The target is an archaeal HNH endonuclease.

Target sequence: MHKYKVPRQEEKCVICDRLRESESLYCKYHRLAYERLKSGYNEWRKRKKNITWSKYLDVVYNNKYTGKWIKEVIEGIRRGKHEGKT

Starting minibinder sequence: SLEEKVEKALEAMEEAVEEAKKKGISTGGFFKAILFDFVDDEEQEEIAEKLEKIIKKGKSKKLKSVYLKEEEVSEEDFQIFSEILGEKLKKALQ

Folding the sequences together gives this model.
């Protein structure tokens, strides 16, 4: 475990300027967006069992009617994956 | 009013389902996956929450049956259906 604690000073969402929810890196709206994204993947897998998370994210992200908050969550997931901070 | 927007959104969703059926496009569980993807702001979040309750309570039998289906759906059908639904919702909520 890293010796530094995450400071509580600003408590802002990692994506926007809203306050985080308790024990979350996201505000309410980005957390709901993340939950919806995950729920959709689970529903999609019931119907197309070989779809990967990465492919699912590409499909959703490239849909022009996908909401802003879900797109922002996807961008954060891909950035976080490449930065490796966990 | 918020209630009027919810009614217009519900009608748009029912119209999208009907159009998809006419085009032979699978509407099974994609409806749930797509609905909450369109949320851009706090008002849309409230509308989405109210719509989910309406569908869960069975007040729209057409949407409830589509919401609960687990039929296989292609990526192509997903994109086509999401475009039908997204355009109708955008127009309804202007």
């Amino acid at each position: 475990m890293h010796k530094y604690k995450v400071p509580r000073q600003e408590e802002k969402c990692v994506i926007c300027d809203r306050l985080r929810e308790s024990e979350s890196l996201y505000c309410k709206y980005h957390r709901l967006a993340y939950e919806r994204l995950k729920s959709g993947y689970n529903e999609w897998r019931k119907r197309k069992k070989n779809i990967t998370w990465s492919k699912y994210l590409d499909v959703v992200y490239n849909n022009k009617y996908t909401g802003k908050w879900i797109k922002e969550v996807i961008e954060g997931i891909r950035r976080g994956k490449h930065e490796g901070k966990t | 009013s918020l209630e009027e927007k919810v009614e217009k959104a519900l009608e748009a969703m029912e119209e999208a389902v009907e159009e998809a059926k006419k085009k032979g496009i699978s509407t099974g569980g994609f409806f749930k996956a797509i609905l909450f993807d369109f949320v851009d702001d706090e008002e849309q979040e409230e509308i989405a929450e109210k719509l989910e309750k309406i569908i869960k309570k069975g007040k729209s039998k057409k949407l409830k049956s589509v919401y609960l289906k687990e039929e296989e759906v292609s990526e192509e059908d997903f994109q086509i259906f999401s475009e039908i639904l997204g355009e109708k919702l955008k127009k309804a909520l202007q």

All structures and outcomes described here are computed predictions, and none has been checked by experiment.

## Variant 1: positions 33 and 45

The binder receives p.Ala33Asp and p.Glu45Arg. Ala33 grazes target Gly40, while Glu45 rests against target Tyr29 and Leu32 and forms a salt bridge with Arg36. Predicted binding is weaker, so the starting design remains the reference, the best so far. The variant has no reliable pose, but placing a positive charge opposite target Arg36 is a plausible problem.

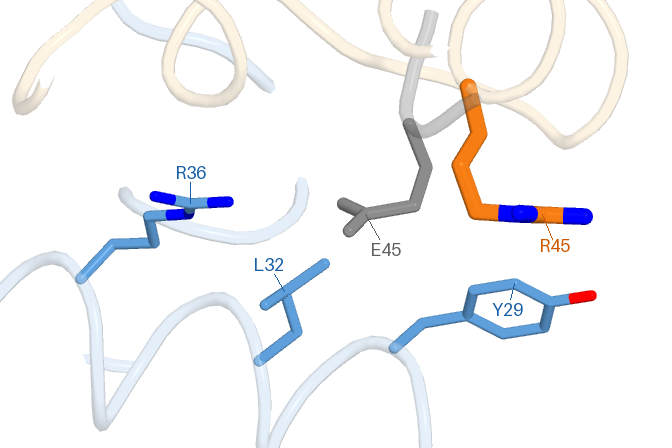
Binder p.Glu45Arg near target Tyr29, Leu32 and Arg36, with the old side chain gray, the new one orange and target residues blue. Each close-up shows one of several predicted models, with close polar atoms joined by dashes; some don't hold up in repeat predictions, and the text doesn't count them.

## Variant 2: positions 39 and 71

Two loop mutations, p.Val39Leu and p.Glu71Trp, replace residues that sit against target Trp69 and brush target Arg47, respectively. This variant is predicted to bind far worse. Its placement is too uncertain to assign contacts, though either larger side chain might be hard to accommodate.

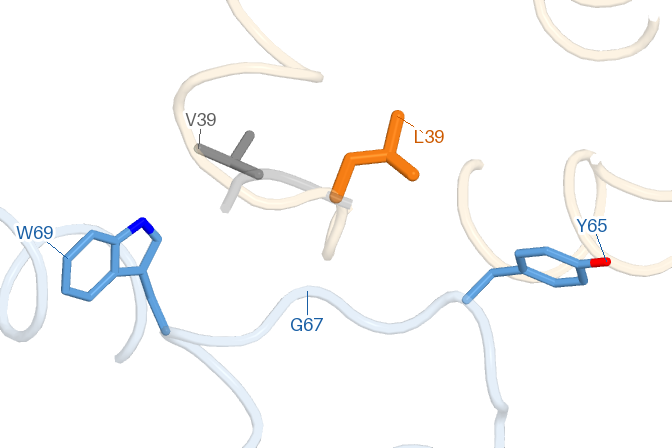
Binder p.Val39Leu with target Tyr65, Gly67 and Trp69.

## Variant 3: positions 32 and 73

Here p.Lys32Ile alters a helix 2 residue touching target Glu43, and p.Val73Ile a loop residue skimming target Arg47 and Lys48. Predicted binding is stronger, and this becomes the reference. Binder Ile32 meets target Gly40, while Ile73 settles against target Trp44 and Arg47. Both probably bury more nonpolar surface, though their contributions cannot be separated.

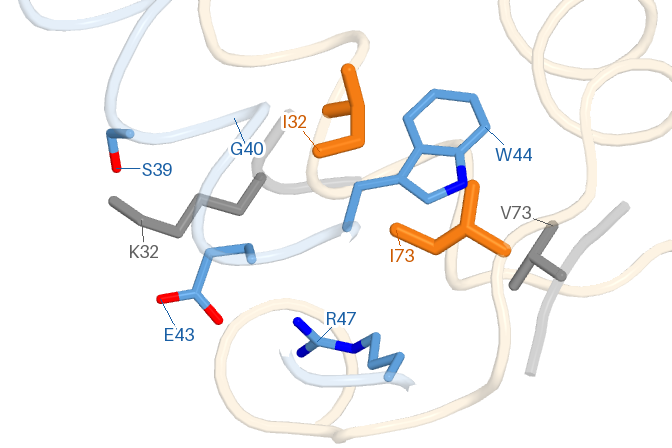
Binder p.Val73Ile and p.Lys32Ile with target Gly40, Glu43, Trp44 and Arg47.

## Variant 4: positions 78 and 82

Helix 4 takes p.Phe78Leu and p.Ser82Ile. Phe78 lies across target Trp44, Val59 and Asn63, and Ser82 hydrogen-bonds to that asparagine. The result is a poorer predicted binder. Leu78 reaches only target Trp44, and Ile82 touches target Asn63 and Tyr65 without the hydrogen bond. Losing the broad ring, the hydroxyl or both could be responsible.

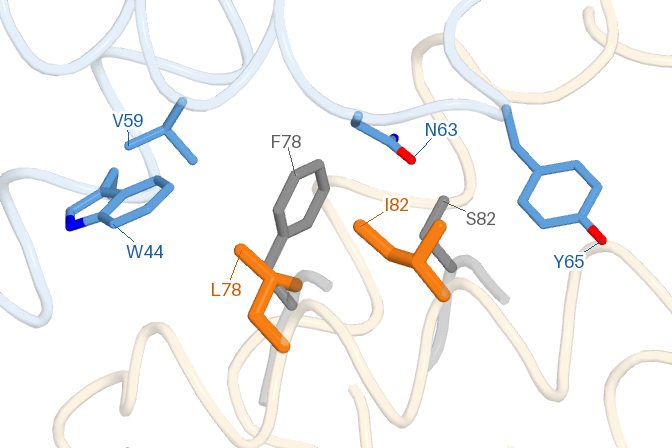
Binder p.Phe78Leu and p.Ser82Ile with target Trp44, Val59, Asn63 and Tyr65.

## Variant 5: positions 22 and 70

This variant pairs p.Lys22Ser, at a helix 1 site with no lasting target contact, with p.Glu70Asp, at a loop site grazing target Arg47. Predicted binding is essentially unchanged, and the reference stays. Binder Ser22 has no steady partner and Asp70 only brushes target Lys46 and Arg47, suggesting that both sites are peripheral.

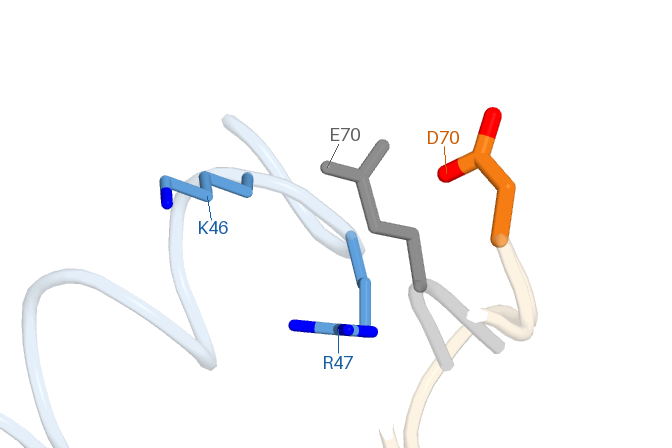
Binder p.Glu70Asp beside target Lys46 and Arg47.

## Variant 6: positions 42 and 52

In helix 3, p.Glu42Val and p.Glu52Trp replace one glutamate touching target Tyr29 and another forming a salt bridge with target Arg36. The variant is predicted to bind about equally well and is not kept. Val42 still meets target Tyr29, while binder Trp52 finds no stable contact, so this salt bridge appears dispensable.

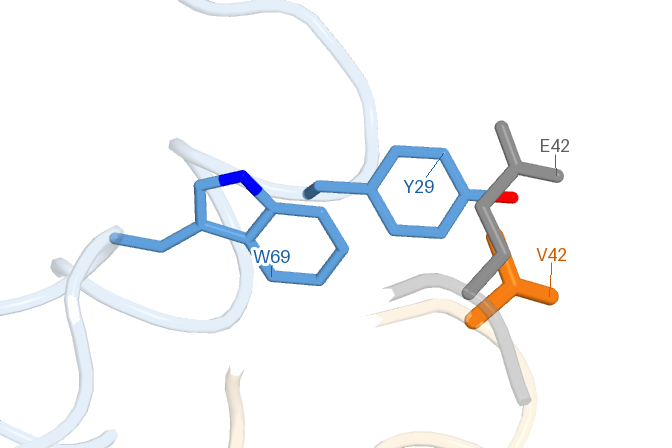
Binder p.Glu42Val with target Tyr29 and Trp69.

## Variant 7: positions 38 and 78

Next come p.Phe38Val and p.Phe78His. Phe38 shares a backbone hydrogen bond with target Tyr65, and Phe78 spans target Trp44, Val59 and Asn63. This is expected to be a weaker binder. Binder Val38 disengages, His78 retains only target Trp44, and binder Asp40 loses its bond to the target Lys68 backbone. Loosening at either patch could explain the decline.

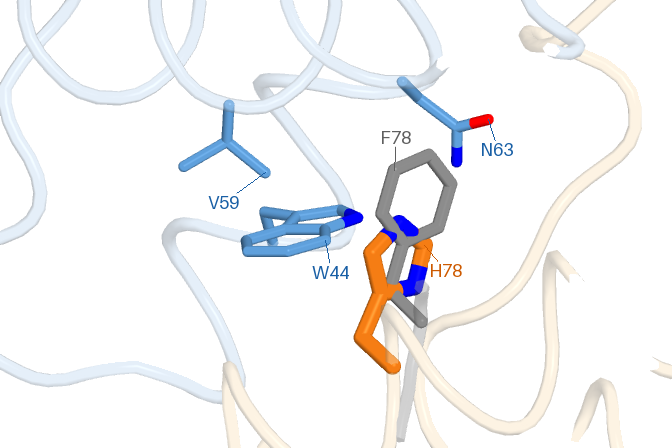
Binder p.Phe78His with target Trp44, Val59 and Asn63.

## Variant 8: positions 35 and 38

The mutations p.Leu35Gly and p.Phe38Pro affect helix 2 residues whose backbones hydrogen-bond to target Arg36 and Tyr65, respectively. Predicted binding weakens. In a shifted pose, binder Gly35 takes over the Tyr65 bond from position 38, and binder Val39 and Asp40 lose their hold on target Trp69 and Lys68. Flexible glycine and proline, which lacks a backbone NH, may unsettle the helix.

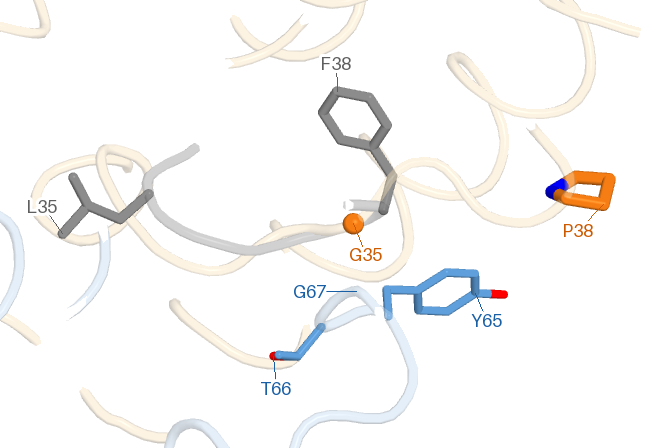
Binder p.Leu35Gly and p.Phe38Pro near target Tyr65, Thr66 and Gly67, with the old binder overlaid on the new pose.

## Variant 9: positions 36 and 37

Neighbors in helix 2 change through p.Phe36Leu and p.Asp37Met. Phe36 contacts target Val60 and Ile70 and bonds backbone to backbone with Gly67, while Asp37 leans on target Tyr65. The variant is a better predicted binder and becomes the reference.

Both positions keep those contacts, Leu36 adds target Leu37, and binder Gln79 gains a hydrogen bond to target Asn63. Flexible nonpolar side chains may fit this hydrophobic patch better, and removing aspartate may avoid the cost of partly burying a charge.

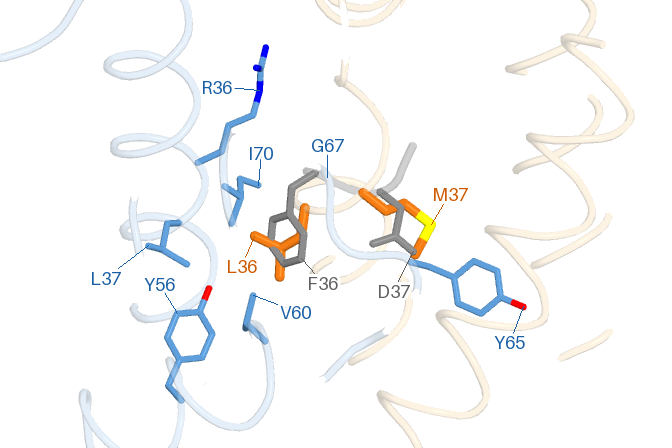
Binder p.Phe36Leu and p.Asp37Met with target Leu37, Val60, Tyr65, Gly67 and Ile70.

## Variant 10: positions 13 and 87

Here p.Met13Val accompanies p.Glu87Lys. Met13 in helix 1 has no steady target partner, whereas Glu87 in helix 4 touches and hydrogen-bonds to target Tyr65. The variant is predicted to bind better, and both mutations carry forward.

Binder Val13 remains unengaged and Lys87 only skims the tyrosine, so local contacts do not explain the gain. Elsewhere, the backbones of binder Gly28, Leu35 and Val39 gain hydrogen bonds to target Arg47, Arg36 and Trp69, respectively.

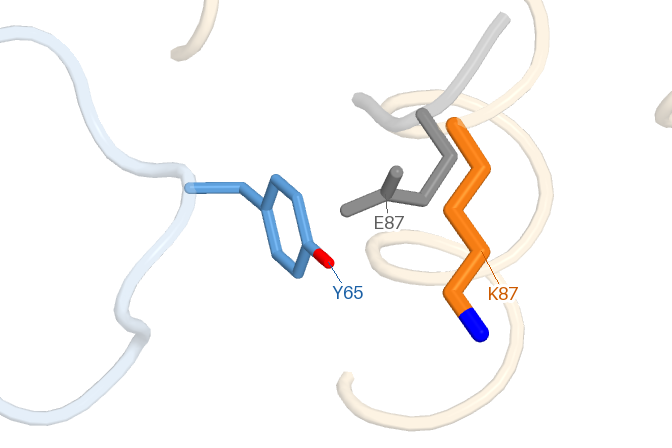
Binder p.Glu87Lys beside target Tyr65.

## Variant 11: positions 28 and 72

The loops receive p.Gly28Gln and p.Glu72Trp. The Gly28 backbone hydrogen-bonds to target Arg47, and Glu72 forms a salt bridge with target Lys48. Predicted binding is weaker. Both interactions disappear, although Trp72 now rests on target Arg47. That contact probably fails to replace the polar interactions at this positively charged patch.

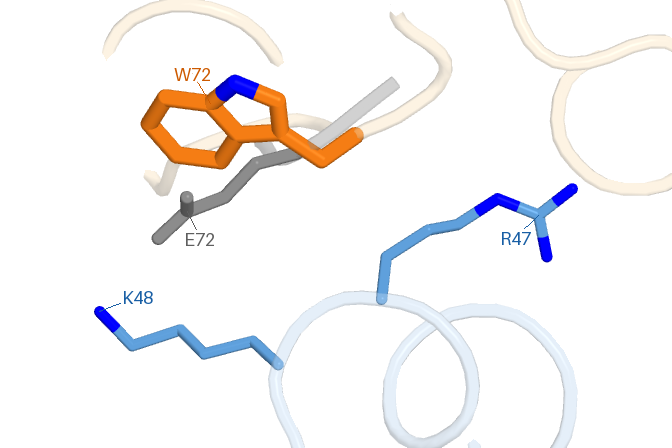
Binder p.Glu72Trp with target Arg47 and Lys48.

## Variant 12: positions 40 and 78

This variant combines p.Asp40Val and p.Phe78Met. Loop residue Asp40 hydrogen-bonds to the target Lys68 backbone, and Phe78 presses against target Trp44. It is expected to be a much weaker binder. Val40 touches target Gly67, but its side chain cannot accept a hydrogen bond. Met78 still meets target Trp44, without an aromatic ring. Either loss could matter.

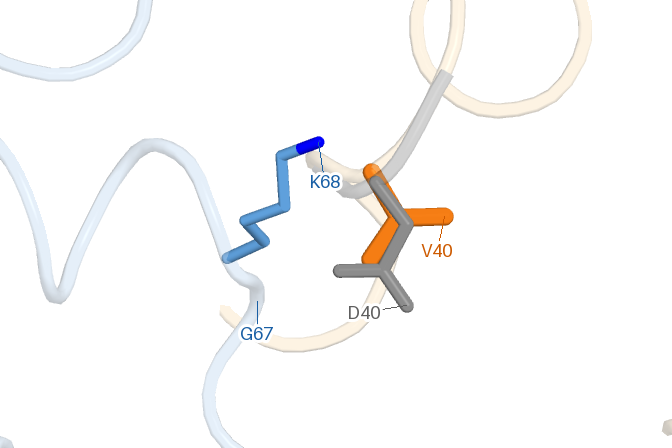
Binder p.Asp40Val with target Gly67 and Lys68.

## Variant 13: positions 78 and 79

Now p.Phe78Leu is paired with p.Gln79Ser. Phe78 contacts target Trp44, while Gln79 hydrogen-bonds to target Asn63 and the Val59 backbone. The pair is predicted to bind worse. Binder Leu78 keeps the tryptophan contact, but Ser79 has no lasting partner, probably because serine is too short to reach.

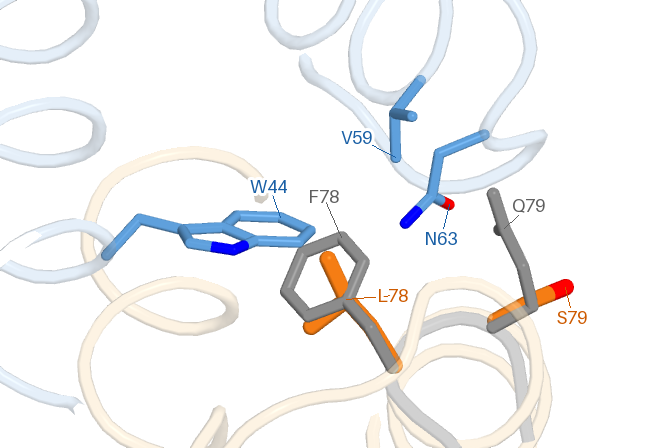
Binder p.Phe78Leu and p.Gln79Ser with target Trp44, Val59 and Asn63.

## Variant 14: positions 39 and 67

The loop mutations here are p.Val39Phe and p.Tyr67Glu. Val39 nestles among target Gly67, Trp69 and Ile70, with a backbone bond to Trp69. Binder Tyr67 hydrogen-bonds to target Glu43 and, through its backbone, Arg47. The result is a poorer predicted binder. Phe39 merely brushes target Trp69, and binder Glu67 loses steady contact. The ring may be too bulky, and target Glu43 may repel the new glutamate.

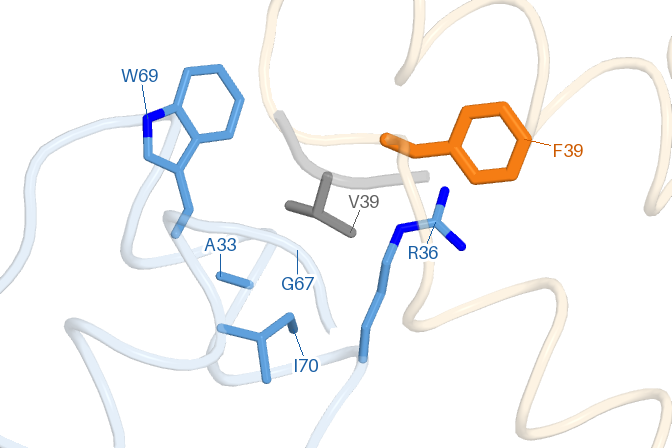
Binder p.Val39Phe with target Gly67, Trp69 and Ile70.

## Variant 15: positions 33 and 48

Two alanines grow through p.Ala33Lys and p.Ala48Tyr. Ala33 in helix 2 has no steady target contact, and Ala48 in helix 3 grazes target Arg36. Predicted binding is stronger, making this the reference.

The pose shifts, with Lys33 hydrogen-bonding to target Ser39 and lying against Glu43, while binder Tyr48 has no lasting partner. Binder Phe30 gains contacts with target Gly40, Glu43 and Trp44. A long, positive side chain plausibly suits the glutamate's surroundings, but neither mutation is tested alone.

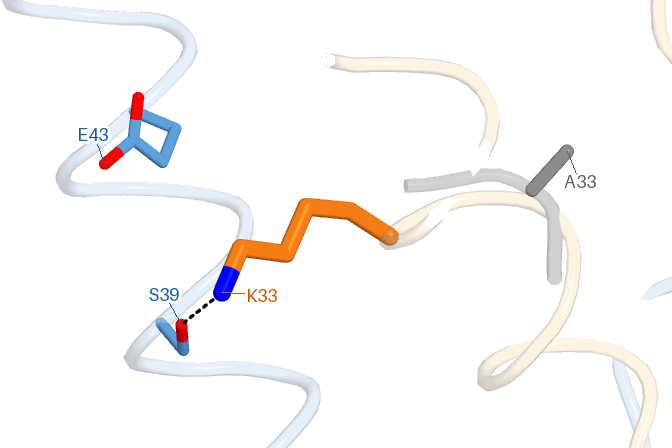
Binder p.Ala33Lys near target Ser39 and Glu43, with the old binder overlaid on the new pose.

## Variant 16: positions 37 and 78

The next pair is p.Met37Ala and p.Phe78Glu. Met37 now sits against target Val60 and Ile70 and shares a backbone bond with Gly67, while Phe78 covers target Trp44, Val59 and Asn63. Predicted binding is far weaker. Binder Ala37 keeps only the backbone bond, and Glu78 engages only target Trp44, albeit with a hydrogen bond. Lost hydrophobic coverage is the likely cost.

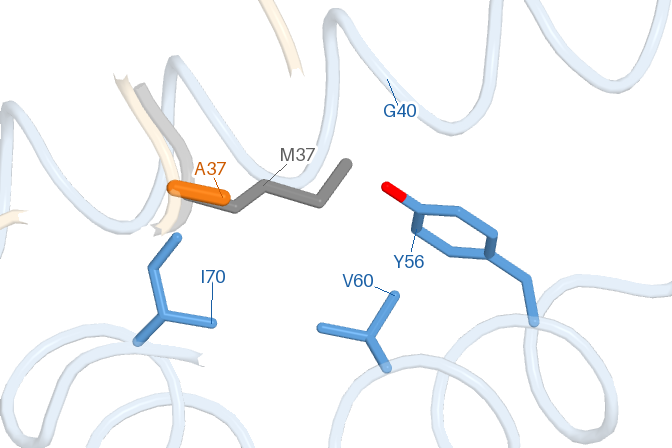
Binder p.Met37Ala with target Gly40, Tyr56, Val60 and Ile70.

## Variant 17: positions 42 and 45

Helix 3 receives p.Glu42Ala and p.Glu45Phe. Both glutamates touch target Tyr29, and they form salt bridges with target Arg18 and Arg36, respectively. This is a much poorer predicted binder. Ala42 still meets target Tyr29 and Phe45 contacts target Leu32, Arg36 and Trp69, but both bridges are gone. Nonpolar contact apparently cannot substitute for charge pairing here.

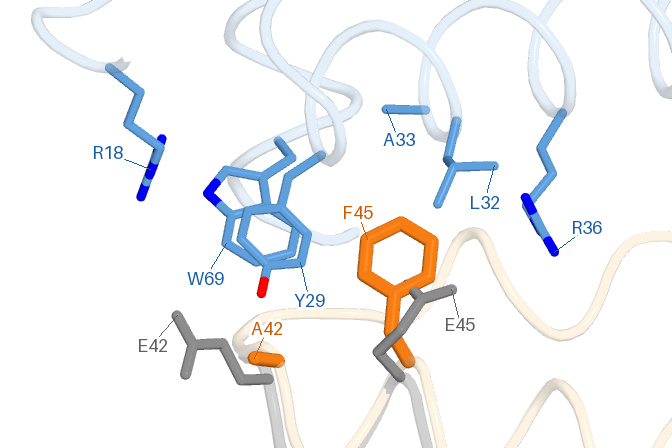
Binder p.Glu45Phe and p.Glu42Ala with target Arg18, Tyr29, Leu32, Arg36 and Trp69.

## Variant 18: positions 33 and 38

Helix 2 takes p.Lys33His and p.Phe38Thr. Lys33 bonds to target Ser39 and touches Glu43, while Phe38 rests on target Tyr65. Predicted binding is about the same, so the reference stands. His33 lies against target Ser39, Gly40 and Glu43, and Thr38 skims target Tyr65 and Gly67. Both sites may tolerate these changes, or their effects may cancel.

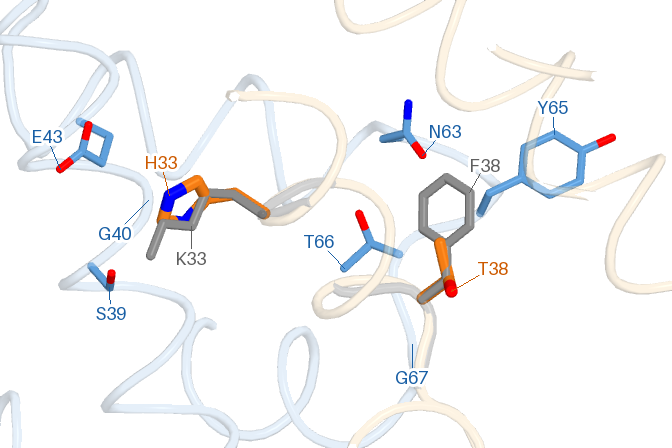
Binder p.Lys33His and p.Phe38Thr with target Ser39, Gly40, Glu43, Tyr65 and Gly67.

## What this target wants

The best design is variant 15, which is predicted to bind far better than the start and has a confidently modelled interface. It carries p.Met13Val, p.Lys32Ile, p.Ala33Lys, p.Phe36Leu, p.Asp37Met, p.Ala48Tyr, p.Val73Ile and p.Glu87Lys.

Final sequence: SLEEKVEKALEAVEEAVEEAKKKGISTGGFFIKILLMFVDDEEQEEIYEKLEKIIKKGKSKKLKSVYLKEEEISEEDFQIFSEILGKKLKKALQ

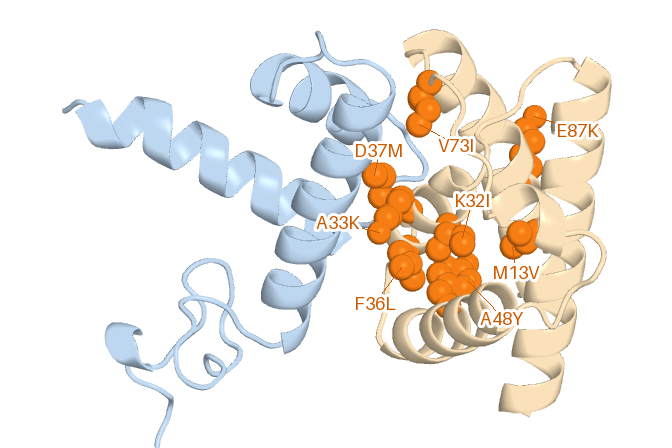
The whole final complex, with the target pale blue, the binder pale orange and side chains that differ from the start as orange spheres.

Because mutations come in pairs, preferences at single positions are inferences. The predictions favor a hydrophobic center, with binder Phe30, Ile73 and Phe78 around target Trp44, and binder Met37, next to Leu36, reaching target Val60 and Ile70. A compact valine at binder position 39 seems to suit target Trp69.

Around that center, they favor matched polar groups: binder Asp40 for the target Lys68 backbone, binder Gln79 and Ser82 for target Asn63, and lysine or histidine at binder position 33 near target Ser39 and Glu43. Acidic residues on binder helix 3 complement target Arg18 and Arg36, with binder Glu45 looking harder to replace than Glu42 or Glu52.

The predictions argue against enlarging binder Val39, shortening Met37 or Gln79, removing the acid at position 40 or 45, or putting glycine and proline into helix 2. They also discourage replacing binder Phe78, since every variant that does so is expected to bind more weakly.